# Fitting a helical minibinder to the ferric uptake regulation protein

An exposed phenylalanine sits at the start of a helix in this site, with a tryptophan nearby and histidine and arginine side chains further along. It belongs to our target, the ferric uptake regulation protein, a bacterial regulator of iron balance.

Target sequence: MSSTIPALPANYRTVLDVVEAAGPGTHLTAQEIWLRSRRLQPRIGFATVHRGLLRLHQLGAVMKIEVPGGASAVYEPAATPHAHFRCAGCGTIDDLAFAVPAETVKALAARLGVAIEAETITFTGRCATCASDDGLERV

Starting binder sequence: SDEEDEEDEEDDREFDAFFEAMFKIFKQIVKELAKNGNKEEVEKFVEEFFKFFDEVAEEYFEEIEKRRNG

Predicted starting complex, target first:
């Protein structure tokens, strides 16, 4: 049993291991994480995976990528803060090398009187292919 | 703390008992749909089942986290 984050229950460690093992650029839904986690912990519950992901996100160990329009969120290991782009036409999710400048985040926190602990940014639009084809999907 | 972990495990257990009961039924429905040979219907049913439970689980645990952090 290995734990890199103190106080992390063993099942949440399994969830983190699954997310990290998927590799860079792989975005997994909670369902996919649950199915892979069961290969390691056959009795791990679906709610346990979801609460584990919420907890890991709060600790900064995973990133949650929300998508508009009711599609399931996807998860990846935490890395240098960055944004995502989702194509509303084809559903592809790409990583963007963008984050809100630290001074802007600091200024917002001061103005609101809050502590900002995380940011999640997803741009939604149409990729070059979908925008060019006026909504035609490529299969 | 150990008390927070125990509360988490109890909350998870309640949701998971419900989920496992529904998942058992879900598997039977998938098996019956697969007998009828409609692959697209099976794929859509699977997708909607997990989408529903993703949404319910997220709302459930966000509410519990608010309770514990409030």
């Amino acid at each position: 049993m290995s734990s890199t984050i103190p106080a992390l229950p063993a099942n949440y460690r399994t969830v983190l291991d699954v997310v990290e093992a998927a590799g860079p650029g792989t975005h997994l839904t909670a369902q996919e994480i649950w199915l892979r986690s069961r290969r390691l912990q056959p009795r791990i519950g679906f709610a346990t995976v979801h609460r584990g992901l919420l907890r890991l996100h709060q600790l900064g160990a995973v990133m949650k990528i929300e998508v508009p329009g009711g599609a399931s969120a996807v998860y990846e290991p935490a890395a240098t803060p960055h944004a995502h782009f989702r194509c509303a036409g084809c559903g592809t999710i790409d990583d963007l090398a963008f984050a809100v400048p630290a001074e802007t985040v600091k200024a917002l926190a001061a103005r609101l009187g809050v502590a900002i602990e995380a940011e999640t940014i997803t741009f939604t639009g149409r990729c070059a292919t979908c925008a060019s084809d006026d909504g035609l999907e490529r299969v | 703390s150990d008390e927070e972990d125990e509360e988490d495990e109890e909350d998870d257990r309640e949701f998971d008992a419900f989920f496992e009961a529904m998942f058992k039924i879900f598997k039977q429905i998938v098996k019956e749909l697969a007998k009828n040979g409609n692959k697209e219907e099976v794929e859509k049913f699977v997708e909607e089942f997990f989408k529903f439970f993703d949404e319910v689980a997220e709302e459930y645990f966000e509410e519990i986290e608010k309770r514990r952090n409030g």

Nothing here is measured in the laboratory: all structures and binding effects are computed predictions.

The 70-residue binder presents two helices to the site around that phenylalanine, target F46. Helix 1 runs past target R51, T48, A47 and W34, while helix 2 lies along target Q31, H50 and R51. Each round makes one substitution in the template, meaning the best design so far. Substitutions always refer to the binder.

## Helix 2 along the target's F46 and R51

Round 1 tries F53M. The way I see the prediction, it is a non-event for binding. Methionine rests against target F46 just as phenylalanine does, which suggests that this contact needs no ring. The template stays as it is.

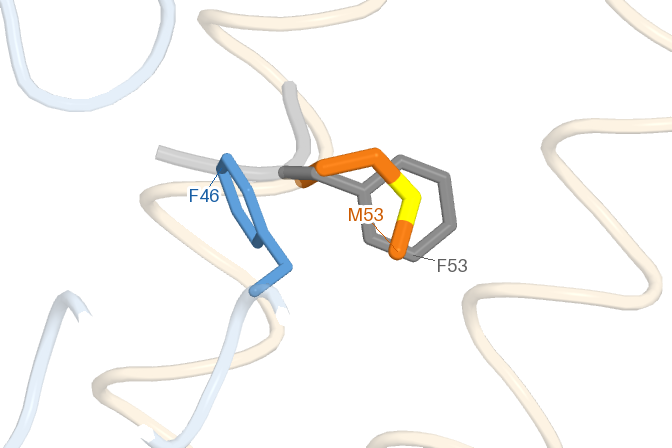
F53M beside target F46, with the old side chain in gray, the new one in orange and the target in blue. Dashes in these pictures mark polar contacts in a single prediction; the description keeps to bonds found in a majority of the models.

Round 2 assesses F53Q, whose predicted binding is on par with the template's. Even polar glutamine keeps the contact with target F46, while binder F19 and F50 slip off target W34 and binder F23 reaches target L35. Position 53 appears tolerant, and F53 stays.

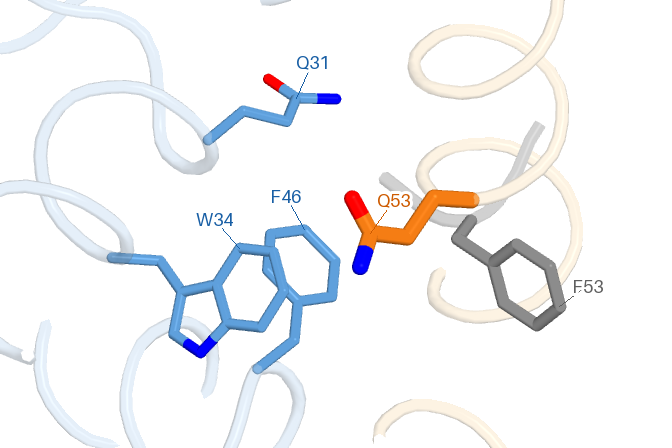
F53Q with target Q31, W34 and F46.

Summary for F61A in round 3: a large predicted improvement. Phenylalanine lies against target A47, H50 and R51, whereas alanine keeps only R51. Its neighbours gain, however: binder A57 meets target F46, binder I64 meets target R51, and binder E65 forms a salt bridge with that arginine. The bulky ring may have been holding helix 2 away from the surface. A61 joins the template.

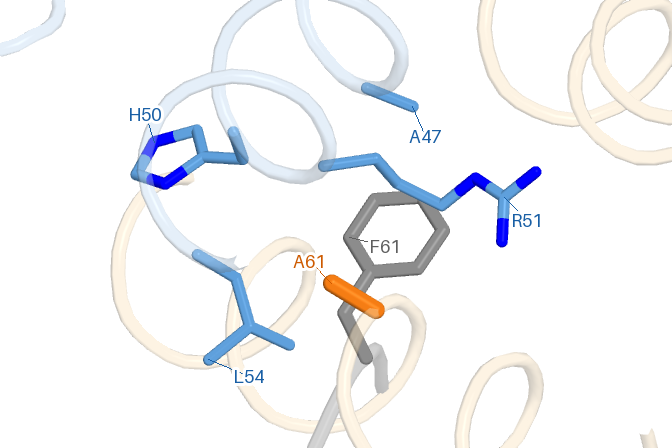
F61A among target A47, H50, R51 and L54.

## Both helices around the target's W34, F46 and H50

Round 4 tries F50L, which I read as a predicted loss for binding. In the current template, this helix 2 phenylalanine spans target Q31 and F46. Leucine stays against Q31, with a backbone hydrogen bond, but lets go of F46, and binder F19 loses target W34. A smaller aliphatic group probably cannot cover the same surface, so F50 stays.

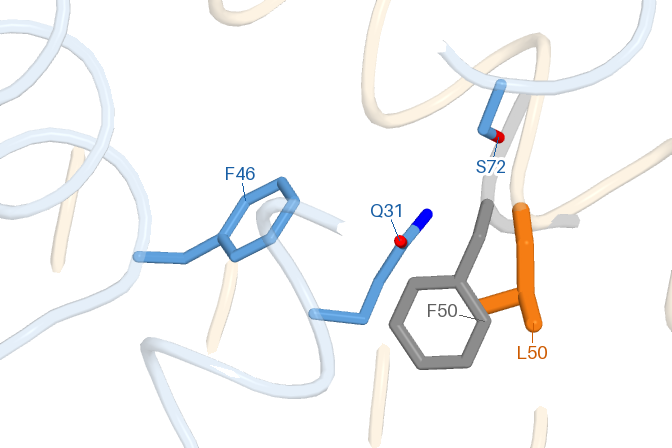
F50L near target Q31, F46 and S72.

In round 5 the variant is D16F, and its computed binding is far weaker than the template's. The helix 1 aspartate nestles against target G45 and A47 and hydrogen bonds to target T48 and the backbone of F46 and A47. A carboxylate suits the start of a helix, where backbone NH groups lack partners. Phenylalanine cannot accept those bonds, and the variant has no reliably predicted placement on the target. D16 is retained.

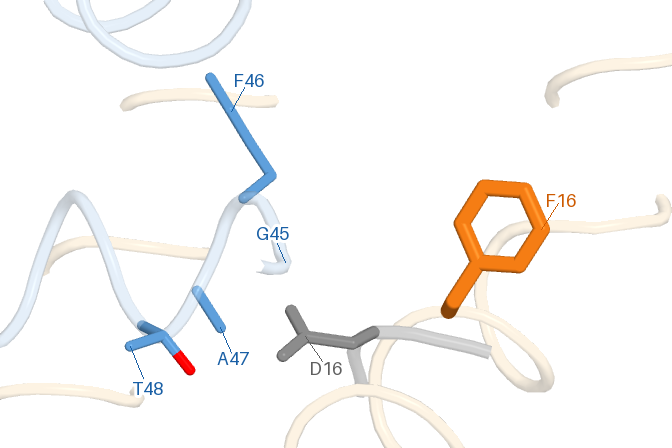
D16F at target G45, F46, A47 and T48.

Round 6, E58K, amounts to a predicted setback. The helix 2 glutamate leans on target H50 and forms a salt bridge with target K64, while lysine finds no lasting partner. Reversing the charge likely turns attraction into repulsion, and the template keeps E58.

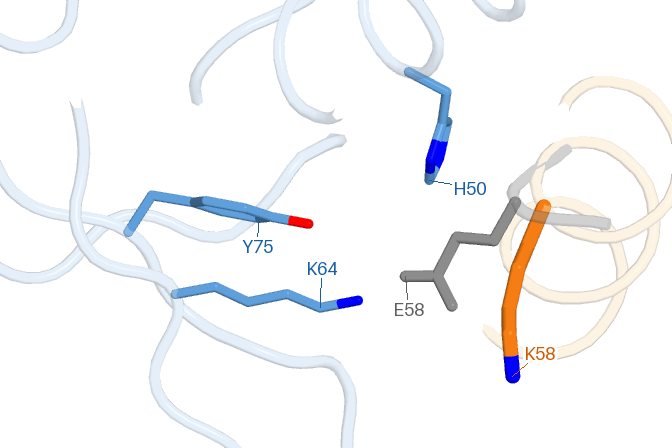
E58K with target H50, K64 and Y75.

Round 7 brings F19I, to my eye a large loss in predicted binding. From helix 1, phenylalanine lies against both target W34 and F46. Isoleucine only grazes F46, and binder D5 also loses target P9. Hydrophobicity alone seems insufficient without the ring's reach and flat face. F19 remains.

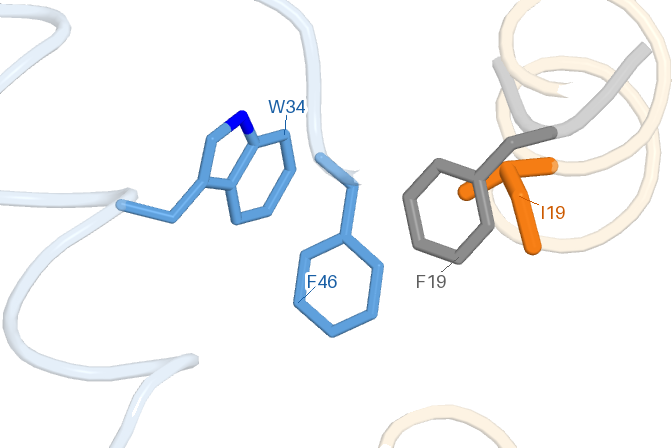
F19I facing target W34 and F46.

Round 8 examines E62A, and its modelled binding matches the template's. Glutamate and alanine alike merely brush target L54 from helix 2, so there is apparently little to lose. Compare binder E58: an acid's value seems to depend on whether it has a partner. The template is unchanged.

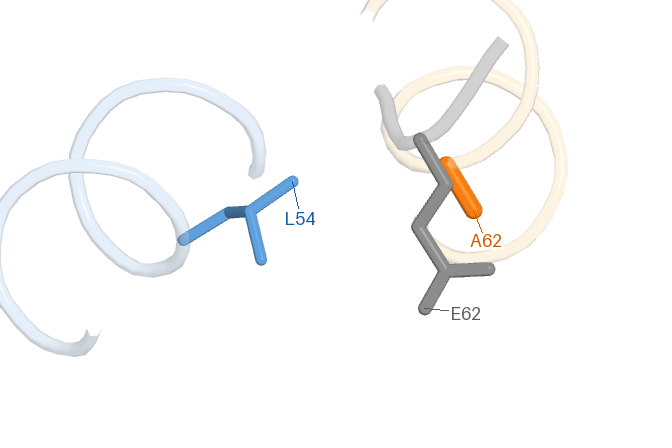
E62A next to target L54.

For F50I in round 9, the prediction is a setback. Like leucine, isoleucine holds on to target Q31 but gives up target F46, and binder F19 again parts from target W34. Two differently branched side chains fare alike, pointing to a need for a broader, aromatic surface. The substitution is dropped.

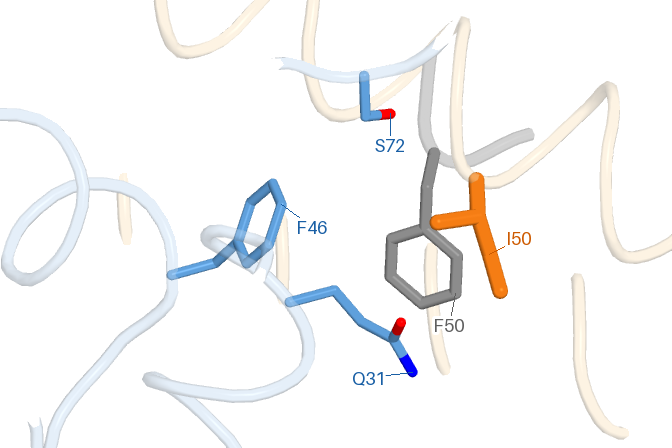
F50I with target Q31, F46 and S72.

Round 10 tries F50W. As I see it, this is a predicted gain for binding. Tryptophan keeps target Q31 and F46 and extends to target W34, so its larger ring system plausibly fills the aromatic patch more fully. Elsewhere, binder Y60 settles against target R51, although binder E65 loses its salt bridge there and binder D5 and D12 leave target P9 and A47, respectively. W50 is carried forward with A61.

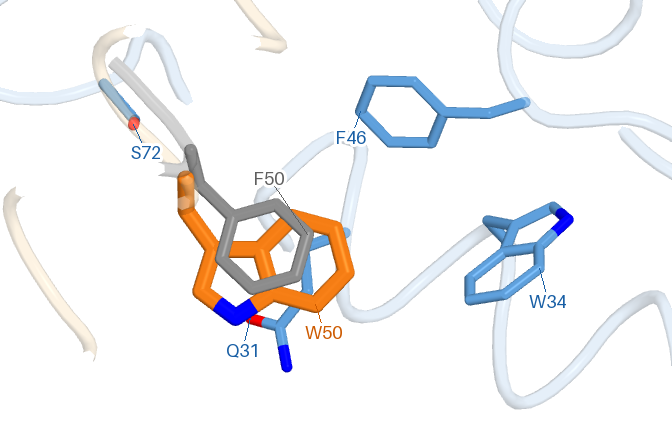
F50W among target Q31, W34, F46 and S72.

## The target's glycine loops and the patch between them

Round 11 concerns K51E, whose expected binding is level with the template's. The helix 2 lysine rests on target G70, and glutamate only skims target G70 and S72. Unlike the reversal at binder position 58, this one breaks no salt bridge with the target, which may be why it matters so little. K51 stays.

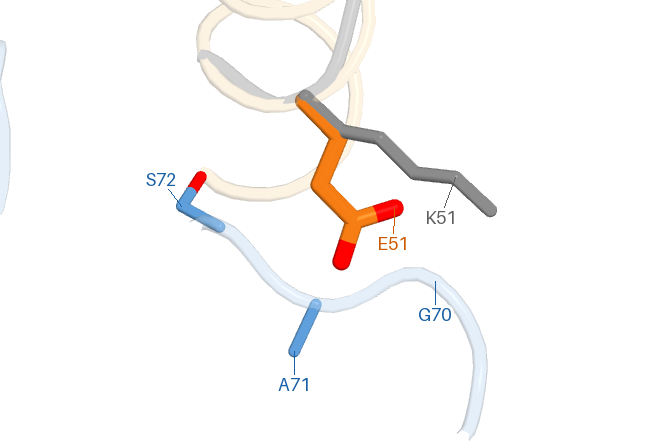
K51E beside target G70, A71 and S72.

Summary for D16S in round 12: a computed setback. Serine makes only glancing contact with target G45, F46 and A47, and the aspartate's hydrogen bonds disappear. New bonds from binder D12 to target T48 and binder W50 to target Q31 do not make up the difference. Serine probably fits more easily than phenylalanine, but neither replaces the carboxylate, so D16 remains.

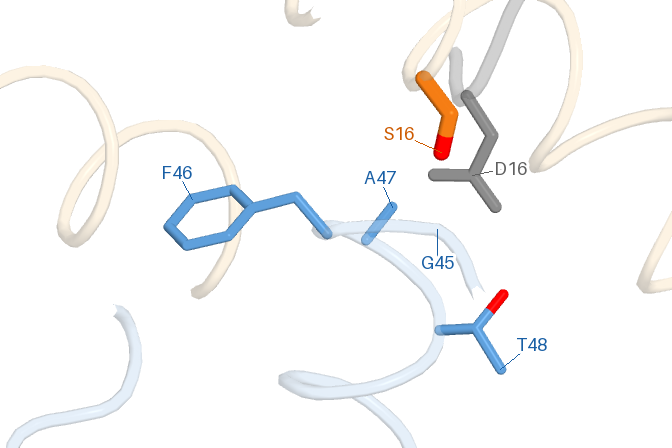
D16S at target G45, F46, A47 and T48.

Round 13 tries W50A, which I take as a large predicted loss. Alanine gives up the packing against target Q31, W34 and F46, leaving only a backbone hydrogen bond to Q31. Binder F19 loses target W34 too. The series suggests that coverage matters here: tryptophan leads phenylalanine, leucine and isoleucine fall behind, and a lone methyl group covers very little. The template keeps W50.

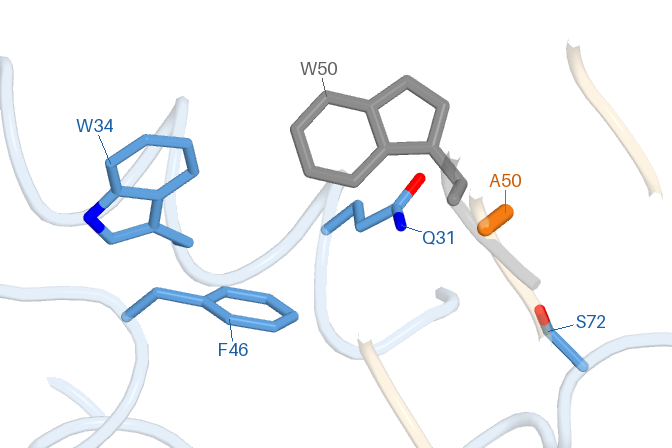
W50A with target Q31, W34, F46 and S72.

## The rim near the target's R51

In round 14 we assess I64E, and its predicted binding is comparable to the template's. Either side chain lies against target R51 from late in helix 2. An acid beside an arginine might be expected to pair with it, but no salt bridge appears in the model. I64 stays.

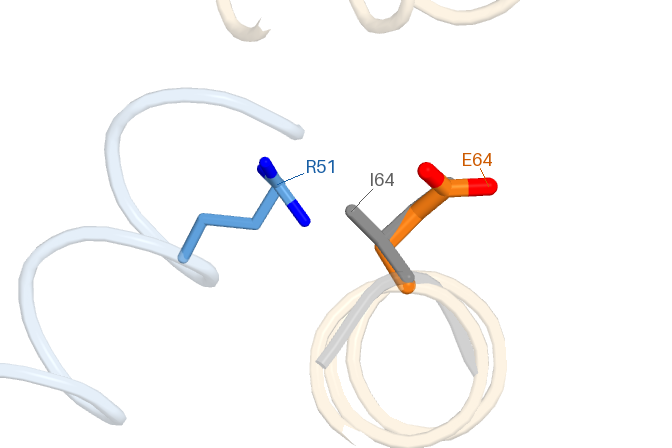
I64E alongside target R51.

Round 15, Y60I, comes out as a neutral change in the prediction. The helix 2 tyrosine contacts target A47 and R51, while isoleucine has no consistent contact. Binder F15 and F19 also lose packing, but binder D8 gains a salt bridge to target R55 and binder D12 a hydrogen bond to target Y12. These shifts may offset each other. Y60 is retained.

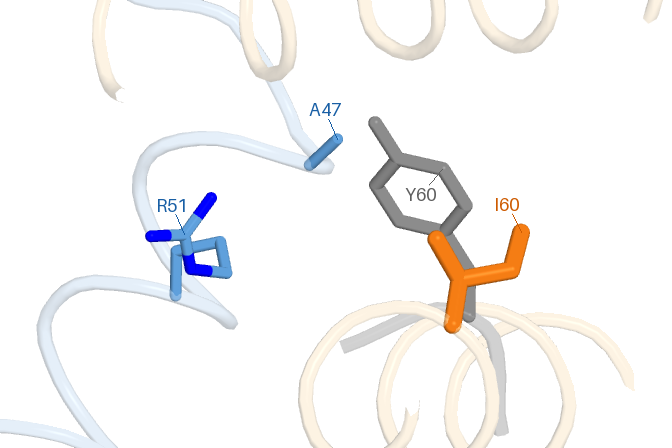
Y60I near target A47 and R51.

## The face toward the target's Q31 and W34

Round 16 tries F23Q, and my reading is a loss in predicted binding. The helix 1 phenylalanine sits against target W34, which glutamine scarcely reaches, and binder D16 loses its hydrogen bond to target T48. The same swap is tolerated at position 53, where the packing survives, but here it likely leaves the tryptophan less covered. F23 stays.

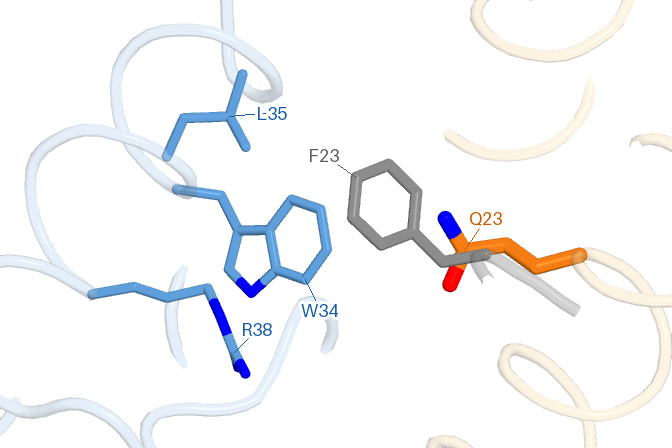
F23Q with target W34, L35 and R38.

Round 17 assesses D54N, whose modelled binding is stronger than the template's. On helix 2, asparagine preserves aspartate's packing on target H50 and its hydrogen bonds to target H50 and S72, and adds a bond to target Q31. An amide can donate as well as accept hydrogen bonds, which probably suits this polar cluster. Helix 1 may contribute too: binder E9 bonds to target N11, and binder D5 and D12 regain target P9 and A47. N54 enters the template.

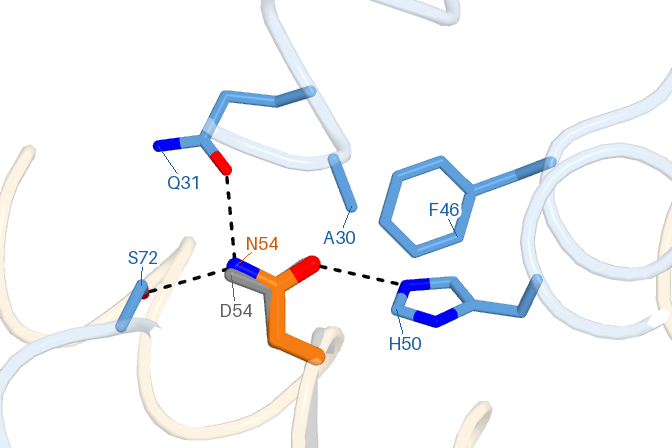
D54N among target A30, Q31, F46, H50 and S72.

Summary for F19L in round 18: a predicted setback. Leucine contacts target F46 and A47 but misses target W34, and the helix 1 contacts just gained vanish. It keeps more packing than isoleucine does, consistent with its milder penalty. The lost W34 contact cannot be the whole explanation, since F53Q and Y60I shed it without apparent cost, so the ring's overall fit likely matters. F19 is kept.

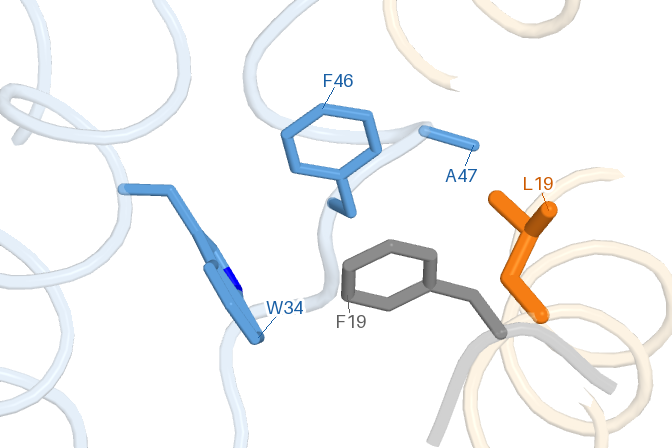
F19L beside target W34, F46 and A47.

## The whole interface

The best design combines F50W, D54N and F61A. It is predicted to bind far better than the starting design, and its interface is modelled with confidence.

Final binder sequence: SDEEDEEDEEDDREFDAFFEAMFKIFKQIVKELAKNGNKEEVEKFVEEFWKFFNEVAEEYAEEIEKRRNG

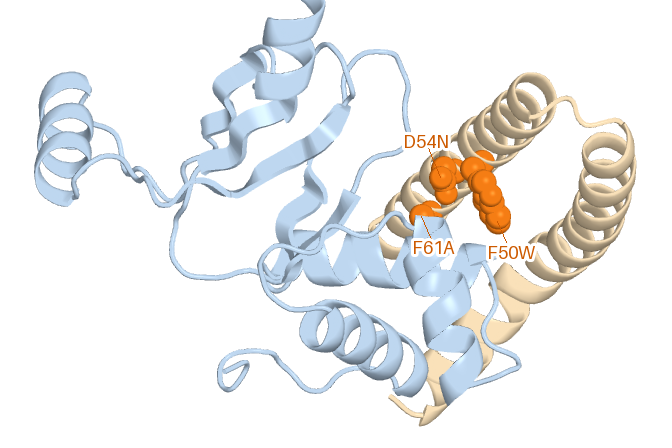
The final complex, with the target in pale blue, the binder in pale orange and side chains that differ from the start as orange spheres.

The predictions favor aromatic cover for target W34 and F46, supplied by phenylalanines at binder positions 19 and 23 and tryptophan at 50. Around this patch they favor closely matched polar groups: aspartate at 16 for the backbone of target F46 and A47, asparagine at 54 for target Q31, H50 and S72, and glutamate at 58 opposite target K64. At binder position 61 they prefer a small alanine, apparently because it lets helix 2 settle against the target.

Binder positions 51, 53, 60, 62 and 64 tolerate the substitutions tried, with no clear predicted gain. The choices to avoid, according to the predictions, are aliphatic side chains at 19 or 50, glutamine at 23, loss of the carboxylate at 16, a positive charge at 58 and a bulky ring at 61.